# Designing a nanobody against a YCII-related protein

The target is a bacterial YCII-related domain-containing protein.

Target sequence: MLYVLHAYDFTDEQALDRRLAARPHHFEGARQLKANGHFVMGGALLSPEGTMIGSMMVVDFEHEQALRQWLDAEPYVTGQVWEKIDIKPFRQADI

Starting nanobody, numbered sequentially along the chain: QVQLVESGGGSVQAGGSLRLSCAASGNTAFVYILGWFRQAPGKEREGVAALDKVLGRTYYADSVKGRFTVSLDNAKNTVYLQMNSLKPEDTALYYCAASKRILIGRLPSADEVDYWGQGTQVTVSA

All structures and effects on binding described here are computed predictions, not laboratory measurements.

1. The first mutant carries Arg101Thr in the nanobody's CDR3 loop, and the modelled interface improves. Arg101 lies against the target's Lys84, putting two positive charges close together. Threonine keeps that contact with a small, neutral side chain, so the gain probably comes from relieving repulsion. This mutant becomes the working design.

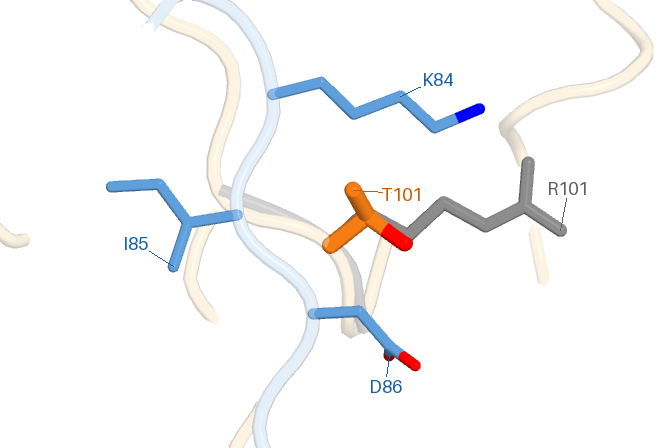
Arg101Thr near Lys84, Ile85 and Asp86, with the old side chain in gray, the new one in orange and target residues in blue. These views use one predicted model apiece and draw its polar contacts as dashes; only those that persist from model to model count as bonds in the text.

2. Thr28Leu in CDR1, Lys53Gln in CDR2 and Ser99Val in CDR3 are together predicted to boost binding. Lys53 sits near the target's Arg68, another pairing of like charges, whereas neutral glutamine just grazes it. The nanobody's Val31 also gains a backbone hydrogen bond to that arginine. Positions 28 and 99 make no consistent contact before or after. Charge relief is plausible, though no substitution is isolated, and all three carry forward.

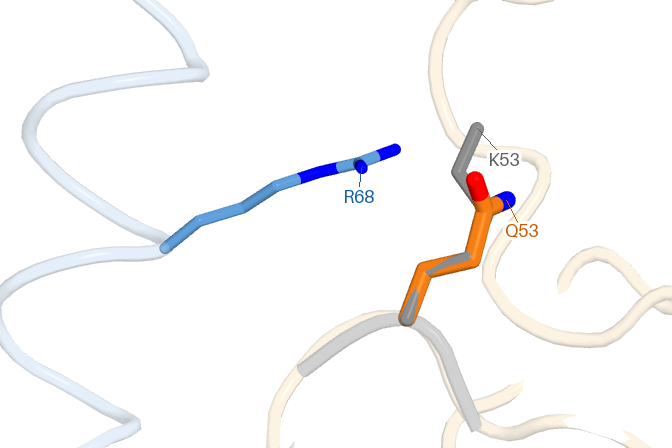
Lys53Gln beside the target's Arg68.

3. With Phe30Asn in CDR1 and Ile104Arg in CDR3, the modelled interface deteriorates sharply. In the working design, Phe30 nestles against the target's Tyr3, Glu64, Ile87 and Pro89, while Ile104 rests against target Phe10 and Glu83. The mutant cannot be placed reliably, so its contacts are unknown. Replacing two hydrophobic side chains with polar ones may remove two anchors at once. Both substitutions are dropped.

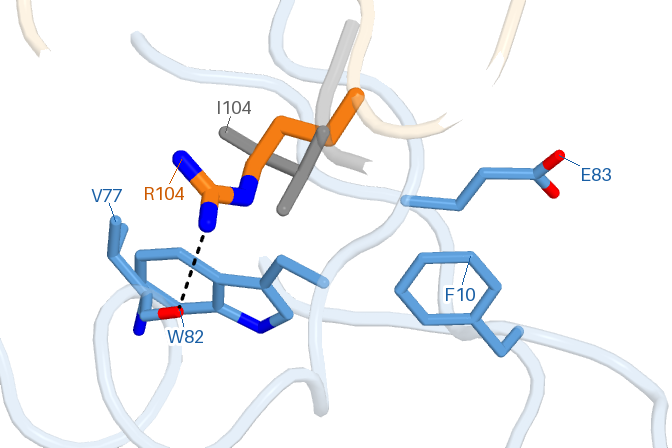
Ile104Arg with the target's Phe10, Val77, Trp82 and Glu83.

4. Thr101Arg and Ile102Arg, neighbors in CDR3, are predicted to diminish binding greatly. Thr101 touches the target's Lys84, and Ile102 lies against target Ile85, sharing a backbone hydrogen bond with it. Again, no dependable binding position emerges. Two added positive charges near a lysine, one of them replacing a hydrophobic contact, are a likely cause. Neither is kept.

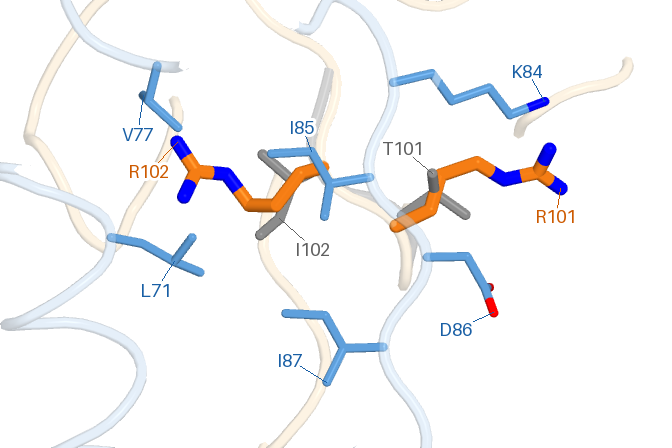
Ile102Arg and Thr101Arg laid onto the earlier design's pose, near the target's Leu71, Val77, Lys84, Ile85, Asp86 and Ile87.

5. Two CDR2 substitutions, Asp52Asn and Arg57Lys, improve the modelled interface. Position 52 has no lasting contact with the target in either form, and lysine at 57 gives up the arginine's faint touch on target Gln80. These contacts do not explain the gain. Both substitutions join the working design.

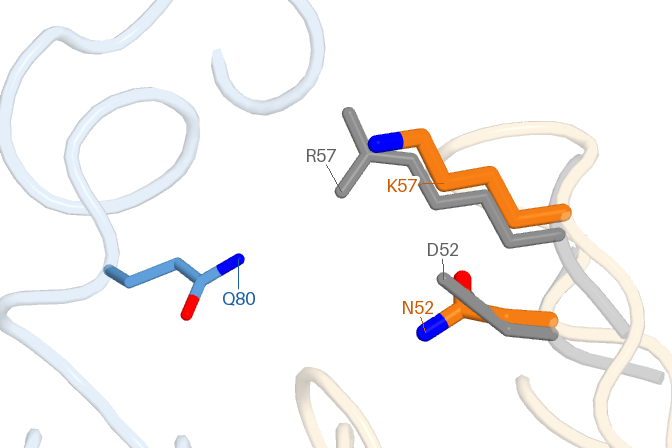
Arg57Lys and Asp52Asn, shown with the target's Gln80.

6. This mutant combines Phe30Trp and Tyr32Lys in CDR1 with Ile102Leu in CDR3, and the modelled interface deteriorates badly. Tryptophan retains only Pro89 of the four target residues that Phe30 touches, and loses its backbone hydrogen bond to target Glu64. Lys32 forms a salt bridge with that glutamate, replacing the tyrosine's hydrogen bond to it and its contact with target Arg68. The nanobody's Val31 also loses its bond to Arg68, while Leu102 preserves the isoleucine's contacts. Disruption of CDR1 seems the likeliest explanation, and all three are discarded.

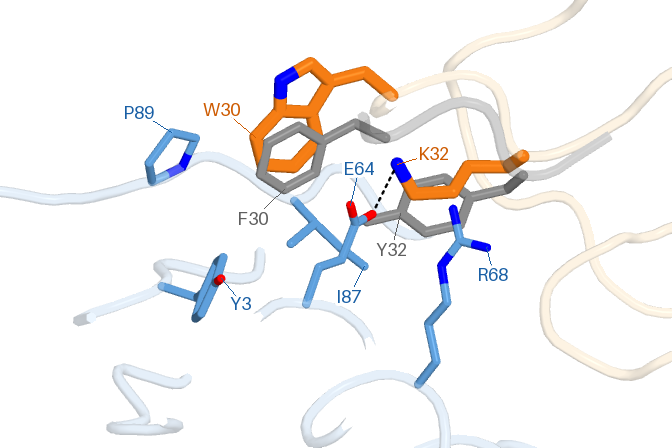
Phe30Trp and Tyr32Lys among the target's Tyr3, Glu64, Arg68, Ile87 and Pro89.

7. Leu28Thr, Asn52Asp and Thr101Arg restore three starting residues and are predicted to diminish binding substantially. Contacts at 28 and 52 are unchanged. Arg101 makes a salt bridge with the target's Asp86, but it again crowds target Lys84, which loses its salt bridge to the nanobody's Glu112. That fits the charge argument from the first mutant, although the other reversions may contribute. The working design stands.

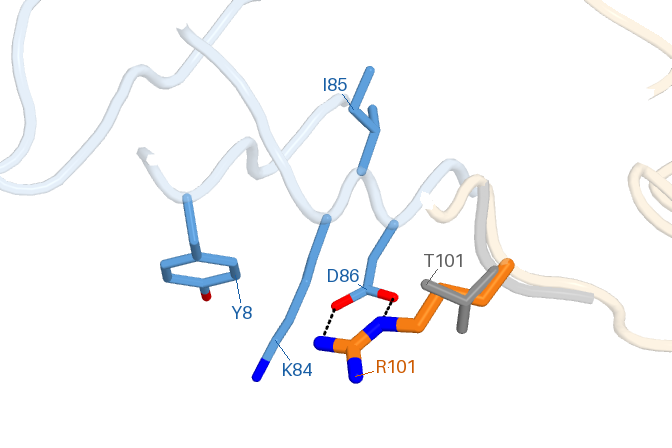
Thr101Arg near the target's Tyr8, Lys84, Ile85 and Asp86.

8. Leu28Arg in CDR1 leaves the modelled interface essentially unchanged. Leucine and arginine alike only brush the target's Arg68, so this position is probably too peripheral for the added charge to matter. Leu28 stays.

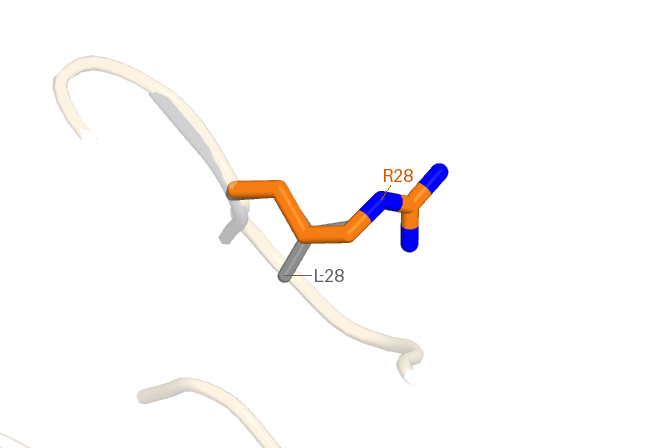
Leu28Arg, with no target residue close enough to be drawn.

9. Ser109Arg in CDR3 makes no appreciable difference to predicted binding. Neither side chain holds a contact with the target, which suggests that the effect of a positive charge depends on where it sits. The serine is retained.

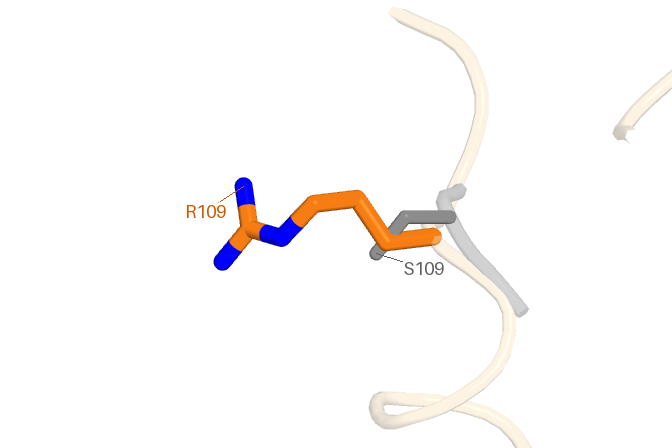
Ser109Arg, with no target residue near enough to show.

10. When Val54Thr in CDR2 is paired with Leu103Pro in CDR3, the modelled interface deteriorates severely. Threonine keeps the valine's contact with target Leu71 and adds one with target Arg68. Proline only skims the target's Glu83 and Lys84, where leucine rested against the lysine, and the nanobody's Ile104 loses contact with target Phe10. Proline restricts the backbone and may distort this stretch, whose residues 102 and 104 both hydrogen-bond to a target strand. Its effect cannot be separated from the threonine's, and neither is adopted.

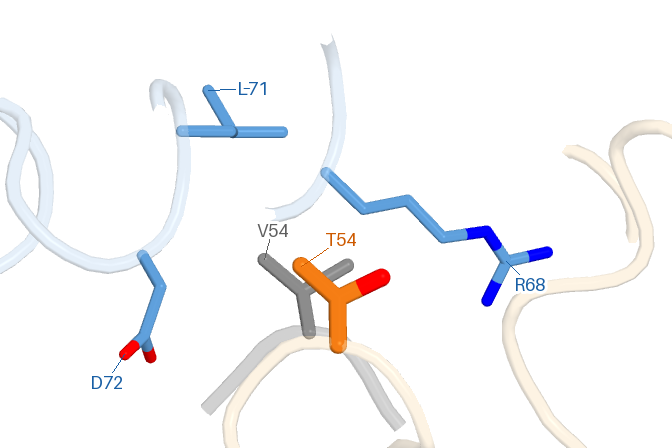
Val54Thr beside the target's Arg68, Leu71 and Asp72.

11. With Leu103Ile alone, predicted binding stays about the same. Like proline, isoleucine makes only glancing contact with the target's Glu83 and Lys84. Losing the leucine's closer contact therefore seems to cost little, and is unlikely to explain the previous result by itself. The working design keeps Leu103.

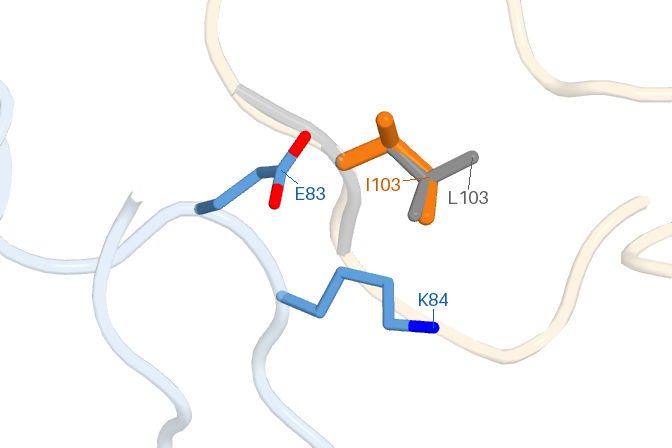
Leu103Ile next to the target's Glu83 and Lys84.

12. Phe30Met in CDR1 and Leu55Tyr in CDR2 are predicted to diminish binding. Methionine preserves the contacts with target Tyr3, Glu64 and Ile87, including the backbone hydrogen bond, but loses target Pro89. Tyrosine keeps the leucine's contact with target Val77 and adds neighboring Thr78. A flexible chain may fill the site at position 30 less well than a flat ring, though the tyrosine could also be responsible. Both are set aside.

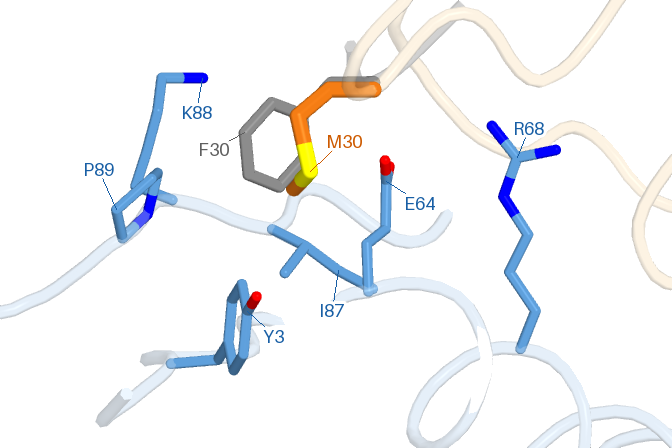
Phe30Met among the target's Tyr3, Glu64, Arg68, Ile87, Lys88 and Pro89.

13. Ile104Arg, now on its own, makes the modelled interface deteriorate markedly. Arginine keeps the contacts with target Phe10 and Glu83 and the backbone bond to Glu83, and even hydrogen-bonds to the backbone of target Val77. However, the salt bridge between the nanobody's Glu112 and target Lys84 disappears. The new bond may not repay the cost of bringing a charge into partly hydrophobic surroundings. Ile104 remains.

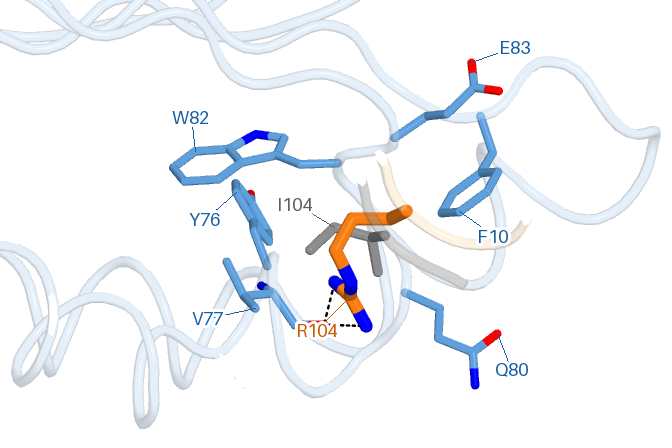
Ile104Arg with the target's Phe10, Tyr76, Val77, Gln80, Trp82 and Glu83.

14. Leu103Ile returns alongside Ile104Met, and the pair is predicted to boost binding. Ile103 again touches the target only lightly, while Met104 maintains the contacts with target Phe10 and Glu83 and the backbone bond. Over in CDR2, Leu55 gains contacts with target Asp72 and Thr78, plus a backbone hydrogen bond to Asp72. Since Leu103Ile alone made little difference, methionine probably drives the gain, perhaps because a flexible, uncharged side chain lets the loops settle better. Both enter the working design.

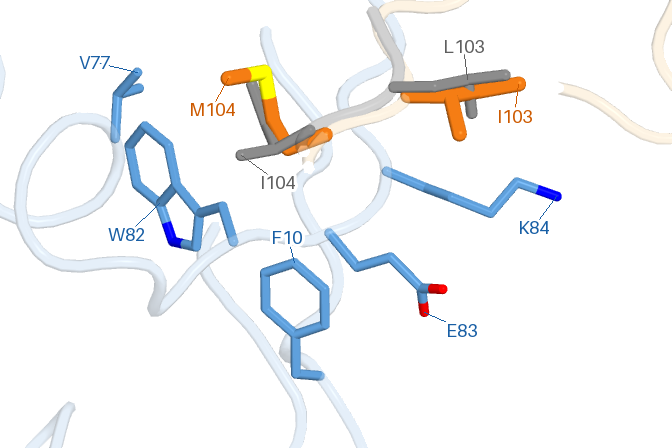
Ile104Met and Leu103Ile near the target's Phe10, Val77, Trp82, Glu83 and Lys84.

15. Gln53Leu and Leu55Tyr, both in CDR2, cause the modelled interface to deteriorate steeply. Leu53 makes a backbone hydrogen bond to the target's Arg68, which glutamine only grazed, but the nanobody's Val31 loses its own bond there. Tyr55 still touches target Asp72 and Val77, yet gives up Thr78 and the backbone bond to Asp72. Both mutants containing Tyr55 fare worse, hinting that the ring is too bulky, though it is never tested alone. The working design is unchanged.

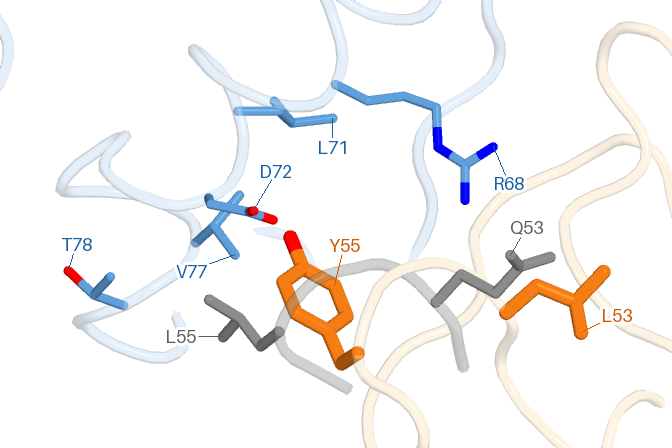
Leu55Tyr and Gln53Leu with the target's Arg68, Leu71, Asp72, Val77 and Thr78.

16. The CDR3 substitutions Ile102Met and Glu112Asp are predicted to diminish binding. Met102 keeps its contact and backbone bond with target Ile85, and Asp112 still forms the salt bridge with target Lys84. Elsewhere a few contacts appear, but the nanobody's Leu55 loses its bond to target Asp72 and its contact with target Thr78. The shorter acid or the unbranched methionine may subtly reseat the nanobody. Neither carries forward.

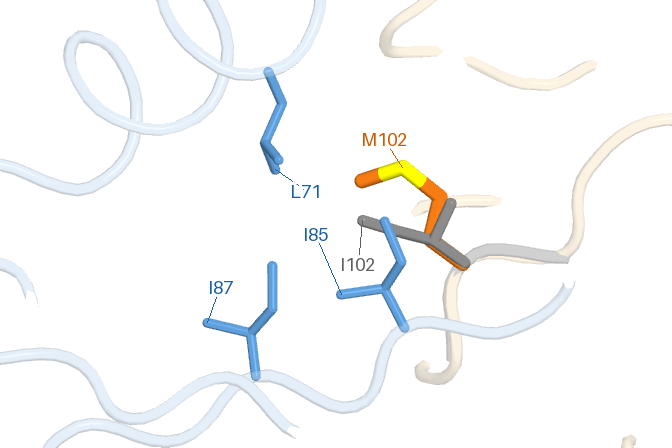
Ile102Met near the target's Leu71, Ile85 and Ile87.

17. With Tyr32Ile in CDR1 and Thr101Phe and Gly105Arg in CDR3, the modelled interface deteriorates greatly. The nanobody shifts position. Phe101 now lies against target Ile87 and Lys88, with a backbone bond to Ile87, and Arg105 touches target Phe10 and bonds to the backbone of target Val77. Meanwhile, Ile32 lacks the tyrosine's hydrogen bond to target Glu64, and the nanobody's Leu55 loses its hold on target Asp72 and Val77. The larger CDR3 side chains may win their contacts by displacing the other loops. All three are rejected.

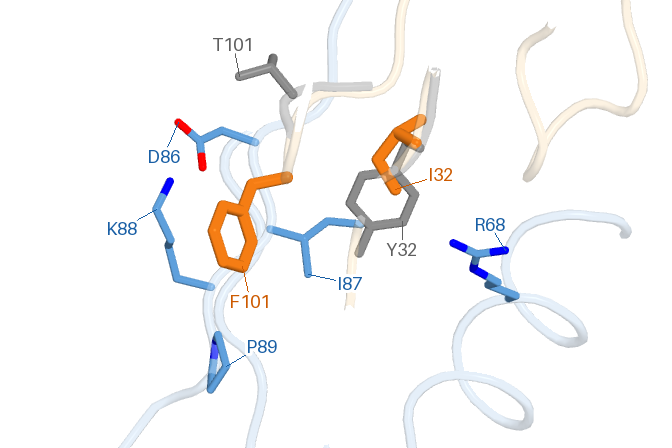
Thr101Phe and Tyr32Ile, with the old binder laid onto the new pose, near the target's Arg68, Asp86, Ile87, Lys88 and Pro89.

The best design overall is mutant 14, which carries Thr28Leu, Asp52Asn, Lys53Gln, Arg57Lys, Ser99Val, Arg101Thr, Leu103Ile and Ile104Met. Its interface is modelled with confidence, and it is predicted to bind far better than the starting nanobody.

Final sequence: QVQLVESGGGSVQAGGSLRLSCAASGNLAFVYILGWFRQAPGKEREGVAALNQVLGKTYYADSVKGRFTVSLDNAKNTVYLQMNSLKPEDTALYYCAAVKTIIMGRLPSADEVDYWGQGTQVTVSA

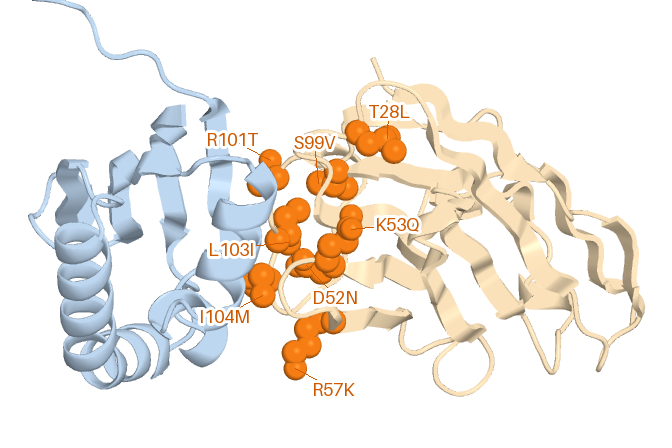
The whole final complex, with the target in pale blue, the nanobody in pale orange and side chains that differ from the start as orange spheres.

The predictions favor a binder that engages this target with all three loops. In CDR1, they favor Phe30 against the target's Tyr3, Glu64, Ile87 and Pro89, with Tyr32 hydrogen-bonding to target Glu64 and the Val31 backbone to target Arg68. In CDR2, a medium-sized hydrophobic residue such as Leu55 suits the target's Asp72, Val77 and Thr78. In CDR3, uncharged, hydrophobic Ile102 and Met104 pair through their backbones with target Ile85 and Glu83, with the methionine resting against target Phe10. The nanobody's Arg106 and Glu112 add salt bridges to target Glu83 and Lys84, respectively.

The predictions also favor neutral residues at nanobody positions 101 and 53, which face the target's Lys84 and Arg68. The clearest things to avoid are arginine at 101 or 104. Proline at 103, tyrosine at 55 and replacements for Phe30 or Tyr32 also look unfavorable, though these appear only in combination with other substitutions. A new salt bridge or hydrogen bond seems a poor trade when it unsettles the contacts already in place.